# Mutating a minibinder against a Paraburkholderia immunity protein

A tryptophan just after the initial methionine is the most distinctive residue of this site, which also takes in several β-strands and a proline-rich loop. The target is immunity protein 8 of a polymorphic toxin system from Paraburkholderia, and the binder is a 94-residue helical minibinder.

Target sequence: MWDKIEHEGFEIWVLPVLAYGPPAPGTLYHFIGYVCRHGANAHIAGQSKRFQEFVETFHSEDEARDAGYRAGRHLLDTIVGNG

Starting binder: SRAFREFARDAEQLRDLAERPAREDPRAAEQAAKLVRILELLREHRVAYPANYHARRYLEMLERAPPSEQLEVIDDAKAQLHVVLRRARPELVQ

Predicted structure:
């Protein structure tokens, strides 16, 4: 399930995804995410910037989501870039 | 195999359901097309497990989703099945 946080007038949306098959003990996760302006539709191309992590794995949905938020904040910092 | 037949059946229905929002909303069309492309690659290359589990799961979610949530479900399915395809056949994805 997608979830979001707000950061400096933007929204960061993250979805943990299963690294493989059905959930079981020891299941590993990846994440994907979007950064968009507040109120934009993250799922519509052109209204968001996508990011993902398909190499590193996480041991729970919460860990993947937290990593996704960190990645999204980092991406946003590079986009907004203060001079 | 049984997993492949299950996948093929559910993937066909998932494609049909995903294409309905795309006909009525051009914004949904791009995401639906990406999902359909992934389903076609999985079928063509006979990637059955765990594609069958995910196709069934997202078919059920999309069948239950109100119109306002259907784009999100399509995007979720696309993302999850992309991971399945990348794991099975990385040369077919960028």
């Amino acid at each position: 399930m997608w979830d979001k946080i707000e950061h400096e007038g933007f929204e960061i949306w993250v979805l943990p995804v299963l690294a493989y098959g059905p959930p079981a003990p020891g299941t590993l996760y990846h994440f994907i995410g979007y950064v968009c302006r507040h109120g934009a539709n993250a799922h519509i191309a052109g209204q968001s910037k996508r990011f993902q992590e398909f190499v590193e794995t996480f041991h729970s949905e919460d860990e993947a989501r937290d990593a996704g938020y960190r990645a999204g904040r980092h991406l946003l910092d590079t986009i907004v870039g203060n001079g | 195999s049984r997993a492949f037949r299950e996948f093929a059946r559910d993937a066909e229905q998932l494609r049909d359901l995903a294409e309905r929002p795309a006909r009525e909303d051009p914004r949904a069309a791009e995401q639906a097309a990406k999902l359909v492309r992934i389903l076609e690659l999985l079928r063509e290359h006979r990637v059955a497990y765990p594609a069958n589990y995910h196709a069934r799961r997202y078919l059920e979610m999309l069948e239950r989703a109100p119109p306002s949530e259907q784009l999100e479900v399509i995007d979720d399915a696309k993302a999850q099945l992309h991971v399945v395809l990348r794991r099975a056949r990385p040369e077919l994805v960028q």

The binder's helix 4 lies across the strands and reaches target W2. Helix 3 and the loop before it meet target L18 through P23, while helix 2 touches target I44.

Structures and outcomes here are computational: a prediction decides each verdict, with no assay behind it. Every mutation is made in the binder and compared with the parent sequence, meaning the best design at that point.

## Y53→M

Y53→M is a probable impairment to predicted binding. In helix 3, Y53 rests against target P22 and P23, and with methionine the complex is no longer predicted with confidence. Aromatic rings stack well on prolines, so a flexible thioether is likely a poor substitute for that flat face. Y53 stays.

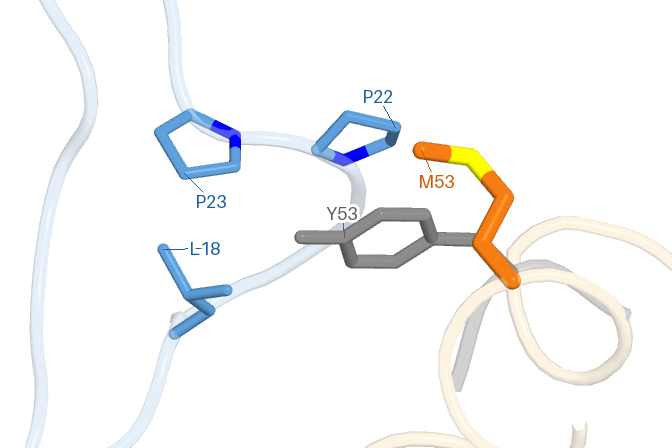
Y53→M overlaid on the parent's pose near target L18, P22 and P23, with the old side chain gray, the new one orange and target residues blue. Only one of the repeated predictions is pictured each time, with dashes for its possible hydrogen bonds; the text counts only contacts that most of the models share.

## Q80→W

Variant Q80→W has lower predicted affinity than the parent sequence. Q80, in helix 4, lies against target L18 and hydrogen-bonds to its backbone. The variant has no reliable placement, but a rigid indole probably crowds a spot that suits a slim amide.

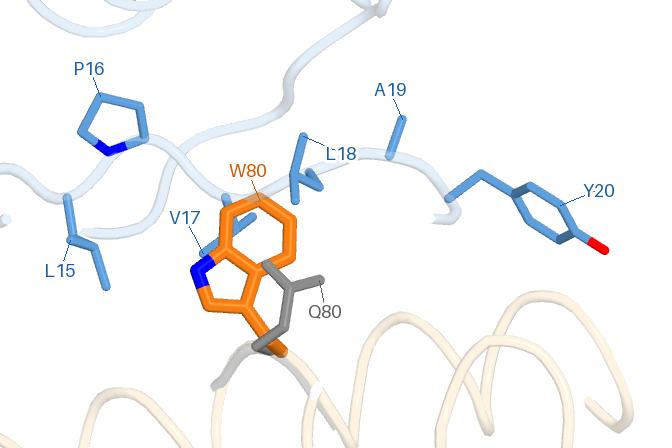
Q80→W overlaid on the parent's pose, beside target L15 through Y20.

## Q80→F

With Q80→F, predicted binding is down against the parent sequence, and the docking is again uncertain. Phenylalanine is smaller than tryptophan, but its side chain cannot hydrogen-bond to the backbone of target L18. Extra hydrophobic surface apparently does not repay that loss, so Q80 stays.

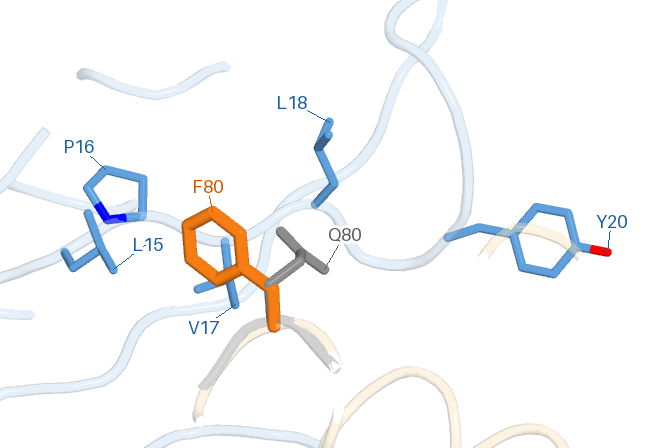
Q80→F overlaid on the parent's pose, beside target L15 through L18 and Y20.

## R87→H

R87→H yields a binder predicted to grip the target more firmly than the parent sequence. Near the end of helix 4, R87 touches target Y20 and hydrogen-bonds to the backbone of target A19. Histidine keeps only the Y20 contact, and binder D76 also loses its hydrogen bond to target W2.

These losses do not explain the gain, though a compact ring may cost less to immobilize than a long arginine. H87 is carried forward.

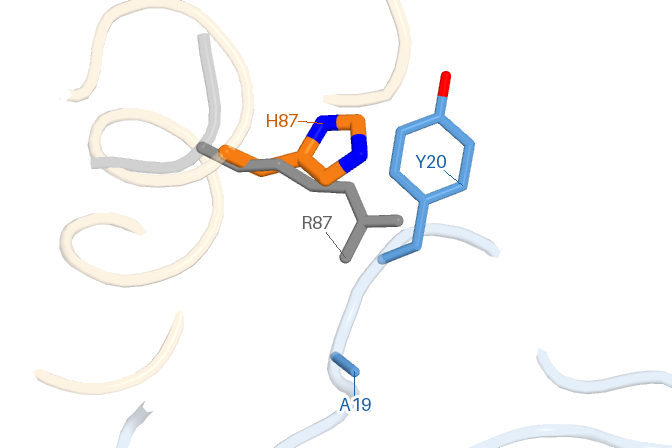
R87→H beside target A19 and Y20.

## D76→L

For D76→L, the computed call on binding is unfavorable. Both aspartate and leucine touch target L15 from helix 4, so the contacts offer no clear reason. Leucine seems a natural partner for another leucine, but the position may be exposed enough to prefer a charged tip. The mutation is dropped.

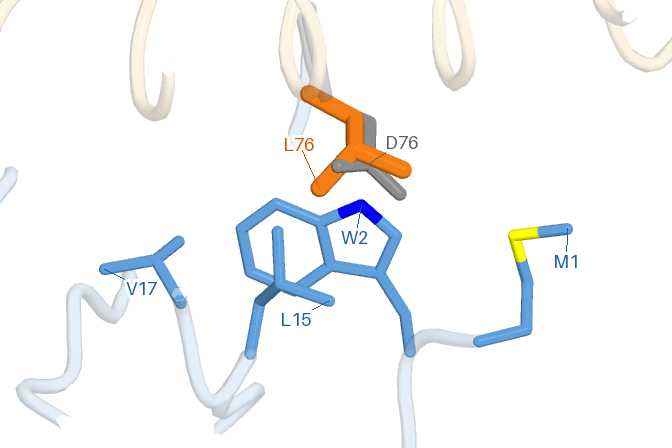
D76→L beside target M1, W2, L15 and V17.

## E30→D

In this binder, E30→D leaves predicted binding about the same. E30, in helix 2, leans on target A45, which the shorter aspartate only grazes. That contact appears to contribute little, and the parent sequence keeps E30.

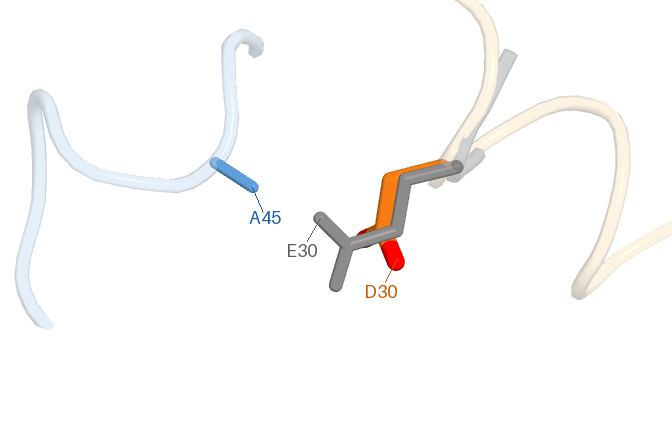
E30→D beside target A45.

## K78→R

K78→R is a probable improvement in predicted binding. K78, in helix 4, sits near the similarly positive target R50. Arginine has the same awkward neighbor but adds a hydrogen bond to target Y34, plausibly because its guanidinium offers more reach and more donor directions.

Elsewhere, binder Q80 gains contact with target V17, and binder H87 trades its contact with target Y20 for a hydrogen bond to the A19 backbone. The benefit may therefore include a small resettling of the helix. R78 joins H87 in the parent sequence.

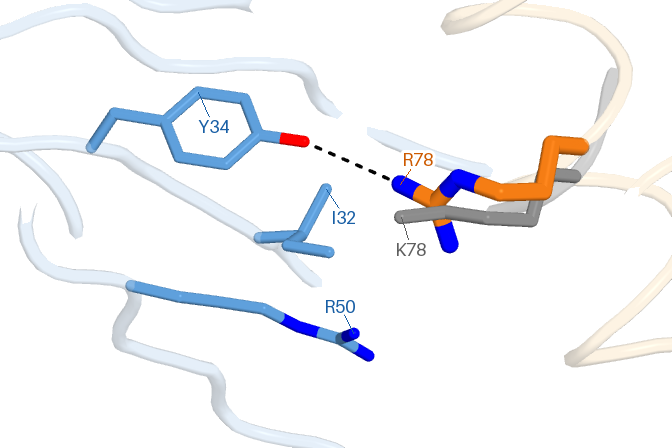
K78→R beside target I32, Y34 and R50.

## D76→E

Variant D76→E has higher predicted affinity than the parent sequence. The side chain still touches target L15, and the new contacts appear nearby on helix 4: binder E72 gains a backbone hydrogen bond with target W2, and binder D75 now rests against that tryptophan.

Taken with the leucine result, this suggests that the position favors a carboxylate, and that an extra methylene lets the helix sit better against target W2. E76 is carried forward.

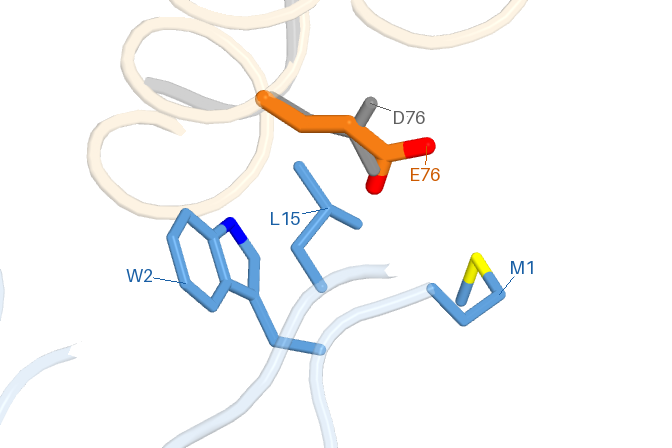
D76→E beside target M1, W2 and L15.

## H54→F

With H54→F, predicted binding is far down against the parent sequence. H54, in helix 3, touches target L18 and hydrogen-bonds to the backbone of target Y20. The variant settles into no dependable binding mode. Phenylalanine supplies a ring without the imidazole nitrogens, which points to the hydrogen bond as the likely loss. H54 stays.

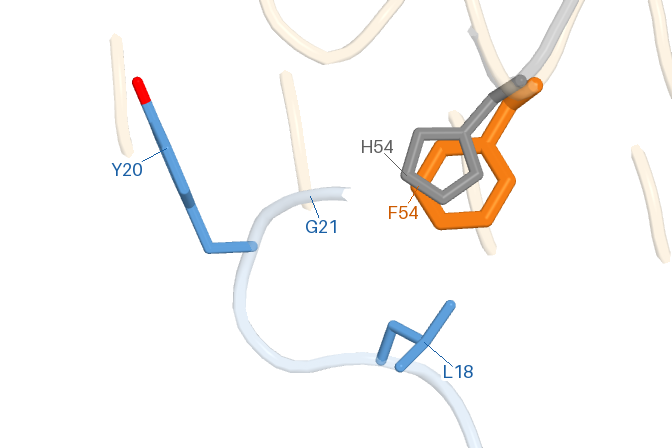
H54→F overlaid on the parent's pose, beside target L18, Y20 and G21.

## R15→I

R15→I yields a binder expected to grip about as firmly as the parent sequence. Neither side chain makes lasting contact with the target from helix 1, which fits the indifference to such a different chemistry. R15 is retained.

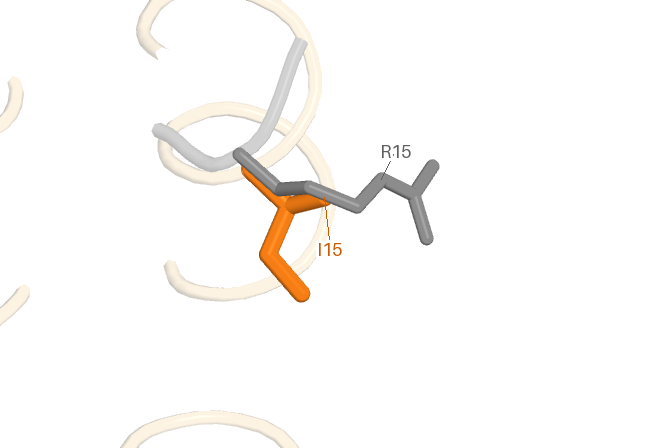
R15→I, with no target residue close enough to be drawn.

## R27→E

For R27→E, the computed call is neutral. Both side chains lie against target I44 from helix 2, and binder H87 picks up a hydrogen bond to target H30 without evident benefit. Since charge reversal is tolerated, the I44 contact probably uses the aliphatic stem common to arginine and glutamate. The parent sequence keeps R27.

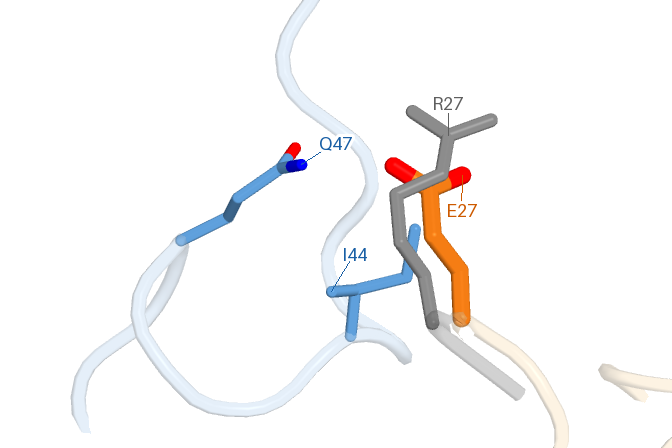
R27→E beside target I44 and Q47.

## D75→M

In this binder, D75→M sharply reduces predicted binding. D75, in helix 4, nestles among target W2, Y34 and H43, hydrogen-bonding to Y34 and H43. Methionine touches the same residues but makes neither bond. Binder Q31 also loses its hydrogen bond to the target H43 backbone, and binder E72 loses its packing against target W2 and H43.

An aromatic pocket can look hydrophobic, yet tyrosine and histidine both carry polar groups. The carboxylate likely satisfies them and holds the neighboring contacts in register. D75 stays.

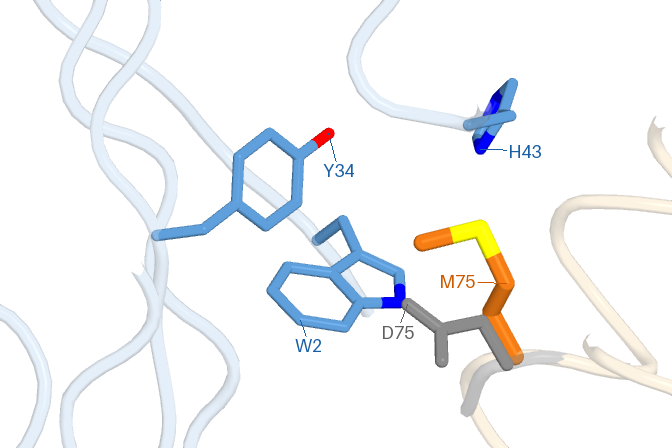
D75→M among target W2, Y34 and H43.

## Q80→W with H87, R78 and E76 in place

On this background, Q80→W is a probable impairment to predicted binding, and a large one. Q80 now touches target V17 as well as L18, and still bonds to the L18 backbone. Tryptophan once more leaves the complex poorly defined, so the intervening mutations do not seem to have made room for it.

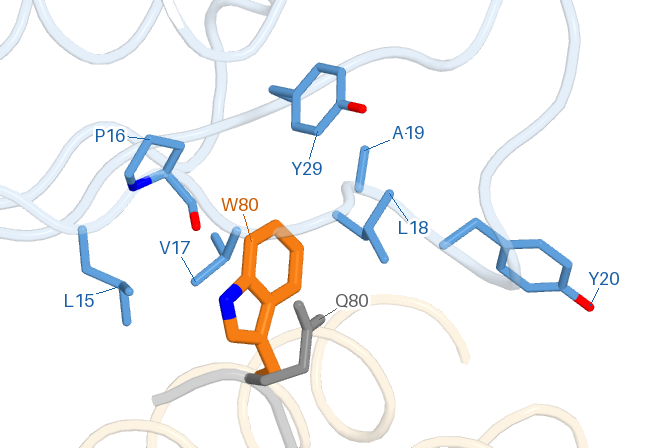
Q80→W overlaid on the parent's pose, beside target L15 through Y20 and Y29.

## H87→F

Variant H87→F has much lower predicted affinity than the parent sequence. By this stage H87 has no persistent target contact, yet phenylalanine leaves the binder without a trustworthy placement. The contacts do not account for this. With histidine outperforming both arginine and phenylalanine, the end of helix 4 may need something both compact and polar. H87 stays.

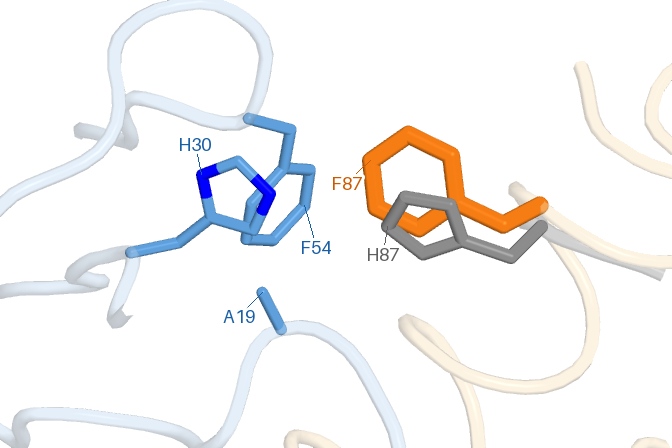
H87→F overlaid on the parent's pose, beside target A19, H30 and F54.

## H54→K

With H54→K, predicted binding falls far below that of the parent sequence, and no convincing complex emerges. Lysine can donate hydrogen bonds, but it is flexible and charged. Since phenylalanine also fails here, histidine probably serves by combining a flat surface for target L18 with a well-placed nitrogen for the target Y20 backbone.

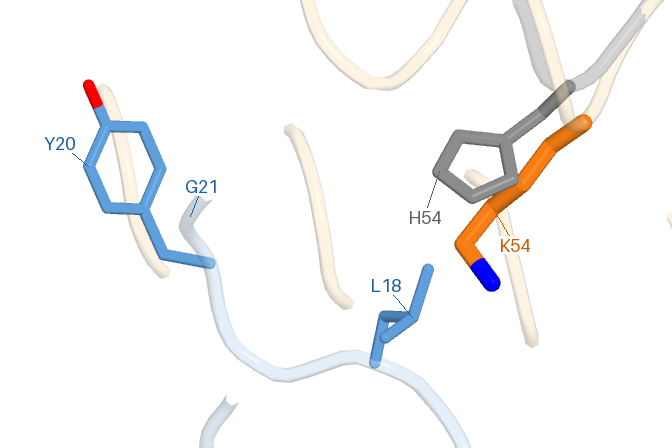
H54→K beside target L18, Y20 and G21.

## Q31→F

Q31→F yields a binder predicted to grip far less firmly than the parent sequence. Q31, in helix 2, hydrogen-bonds to the backbone of target H43. Phenylalanine replaces that bond with packing against target H43 and I44.

Meanwhile binder E72 loses its backbone hydrogen bond with target W2, and binder D75 loses its packing against target W2 and H43. The ring may gain its own contacts by disturbing those of helix 4. Q31 stays.

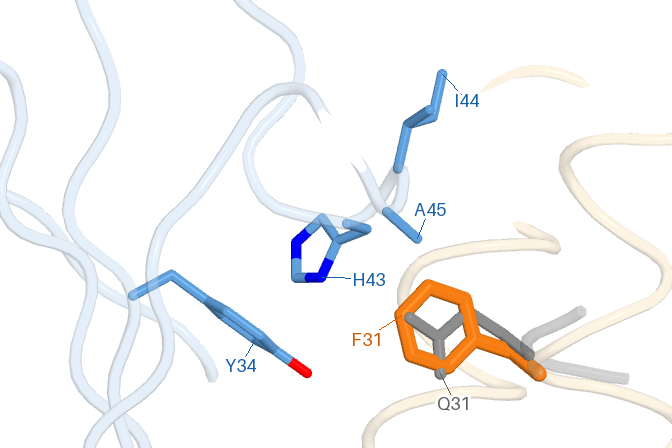
Q31→F beside target Y34, H43, I44 and A45.

## D76→E + K78→R + R87→H

The best design carries D76→E + K78→R + R87→H, all in helix 4. It is predicted to bind far better than the starting design, with a confidently modelled interface.

Final binder: SRAFREFARDAEQLRDLAERPAREDPRAAEQAAKLVRILELLREHRVAYPANYHARRYLEMLERAPPSEQLEVIDEARAQLHVVLRHARPELVQ

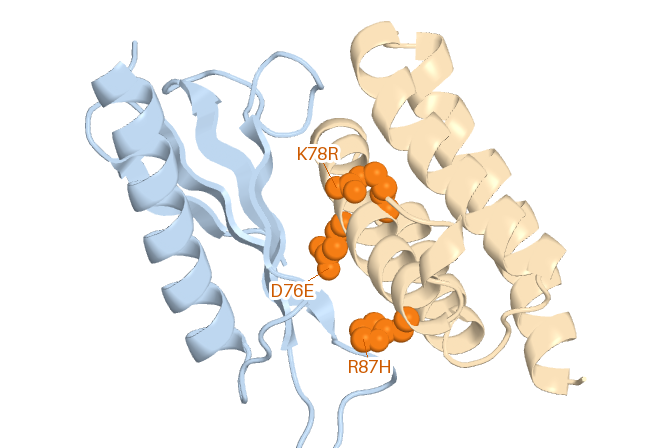
The whole final complex, with the target pale blue, the binder pale orange and side chains that differ from the start shown as orange spheres.

## What this target wants

The predictions favor precisely placed polar side chains within a packed interface. On the binder, that means a carboxylate at 75 for target Y34 and H43, glutamines at 31 and 80 for the backbones of target H43 and L18, and histidine at 54 for the backbone of target Y20.

Around these, they favor tyrosine at 53 against the target's prolines, glutamate at 76, arginine at 78 reaching target Y34, and histidine at 87, although its role is unclear. Binder Y49 and P50 also cover the proline-rich loop, A79 meets target I32, and H82, V83 and R86 surround target F54, but no variant tests them. Binder positions 15, 27 and 30 tolerate the mutations tried.

The main thing the predictions disfavor is exchanging a hydrogen-bonding side chain for hydrophobic bulk, even beside aromatic or aliphatic target residues. Position 54 suggests that polarity alone is not enough either: the side chain also needs the shape to present its polar group to the target.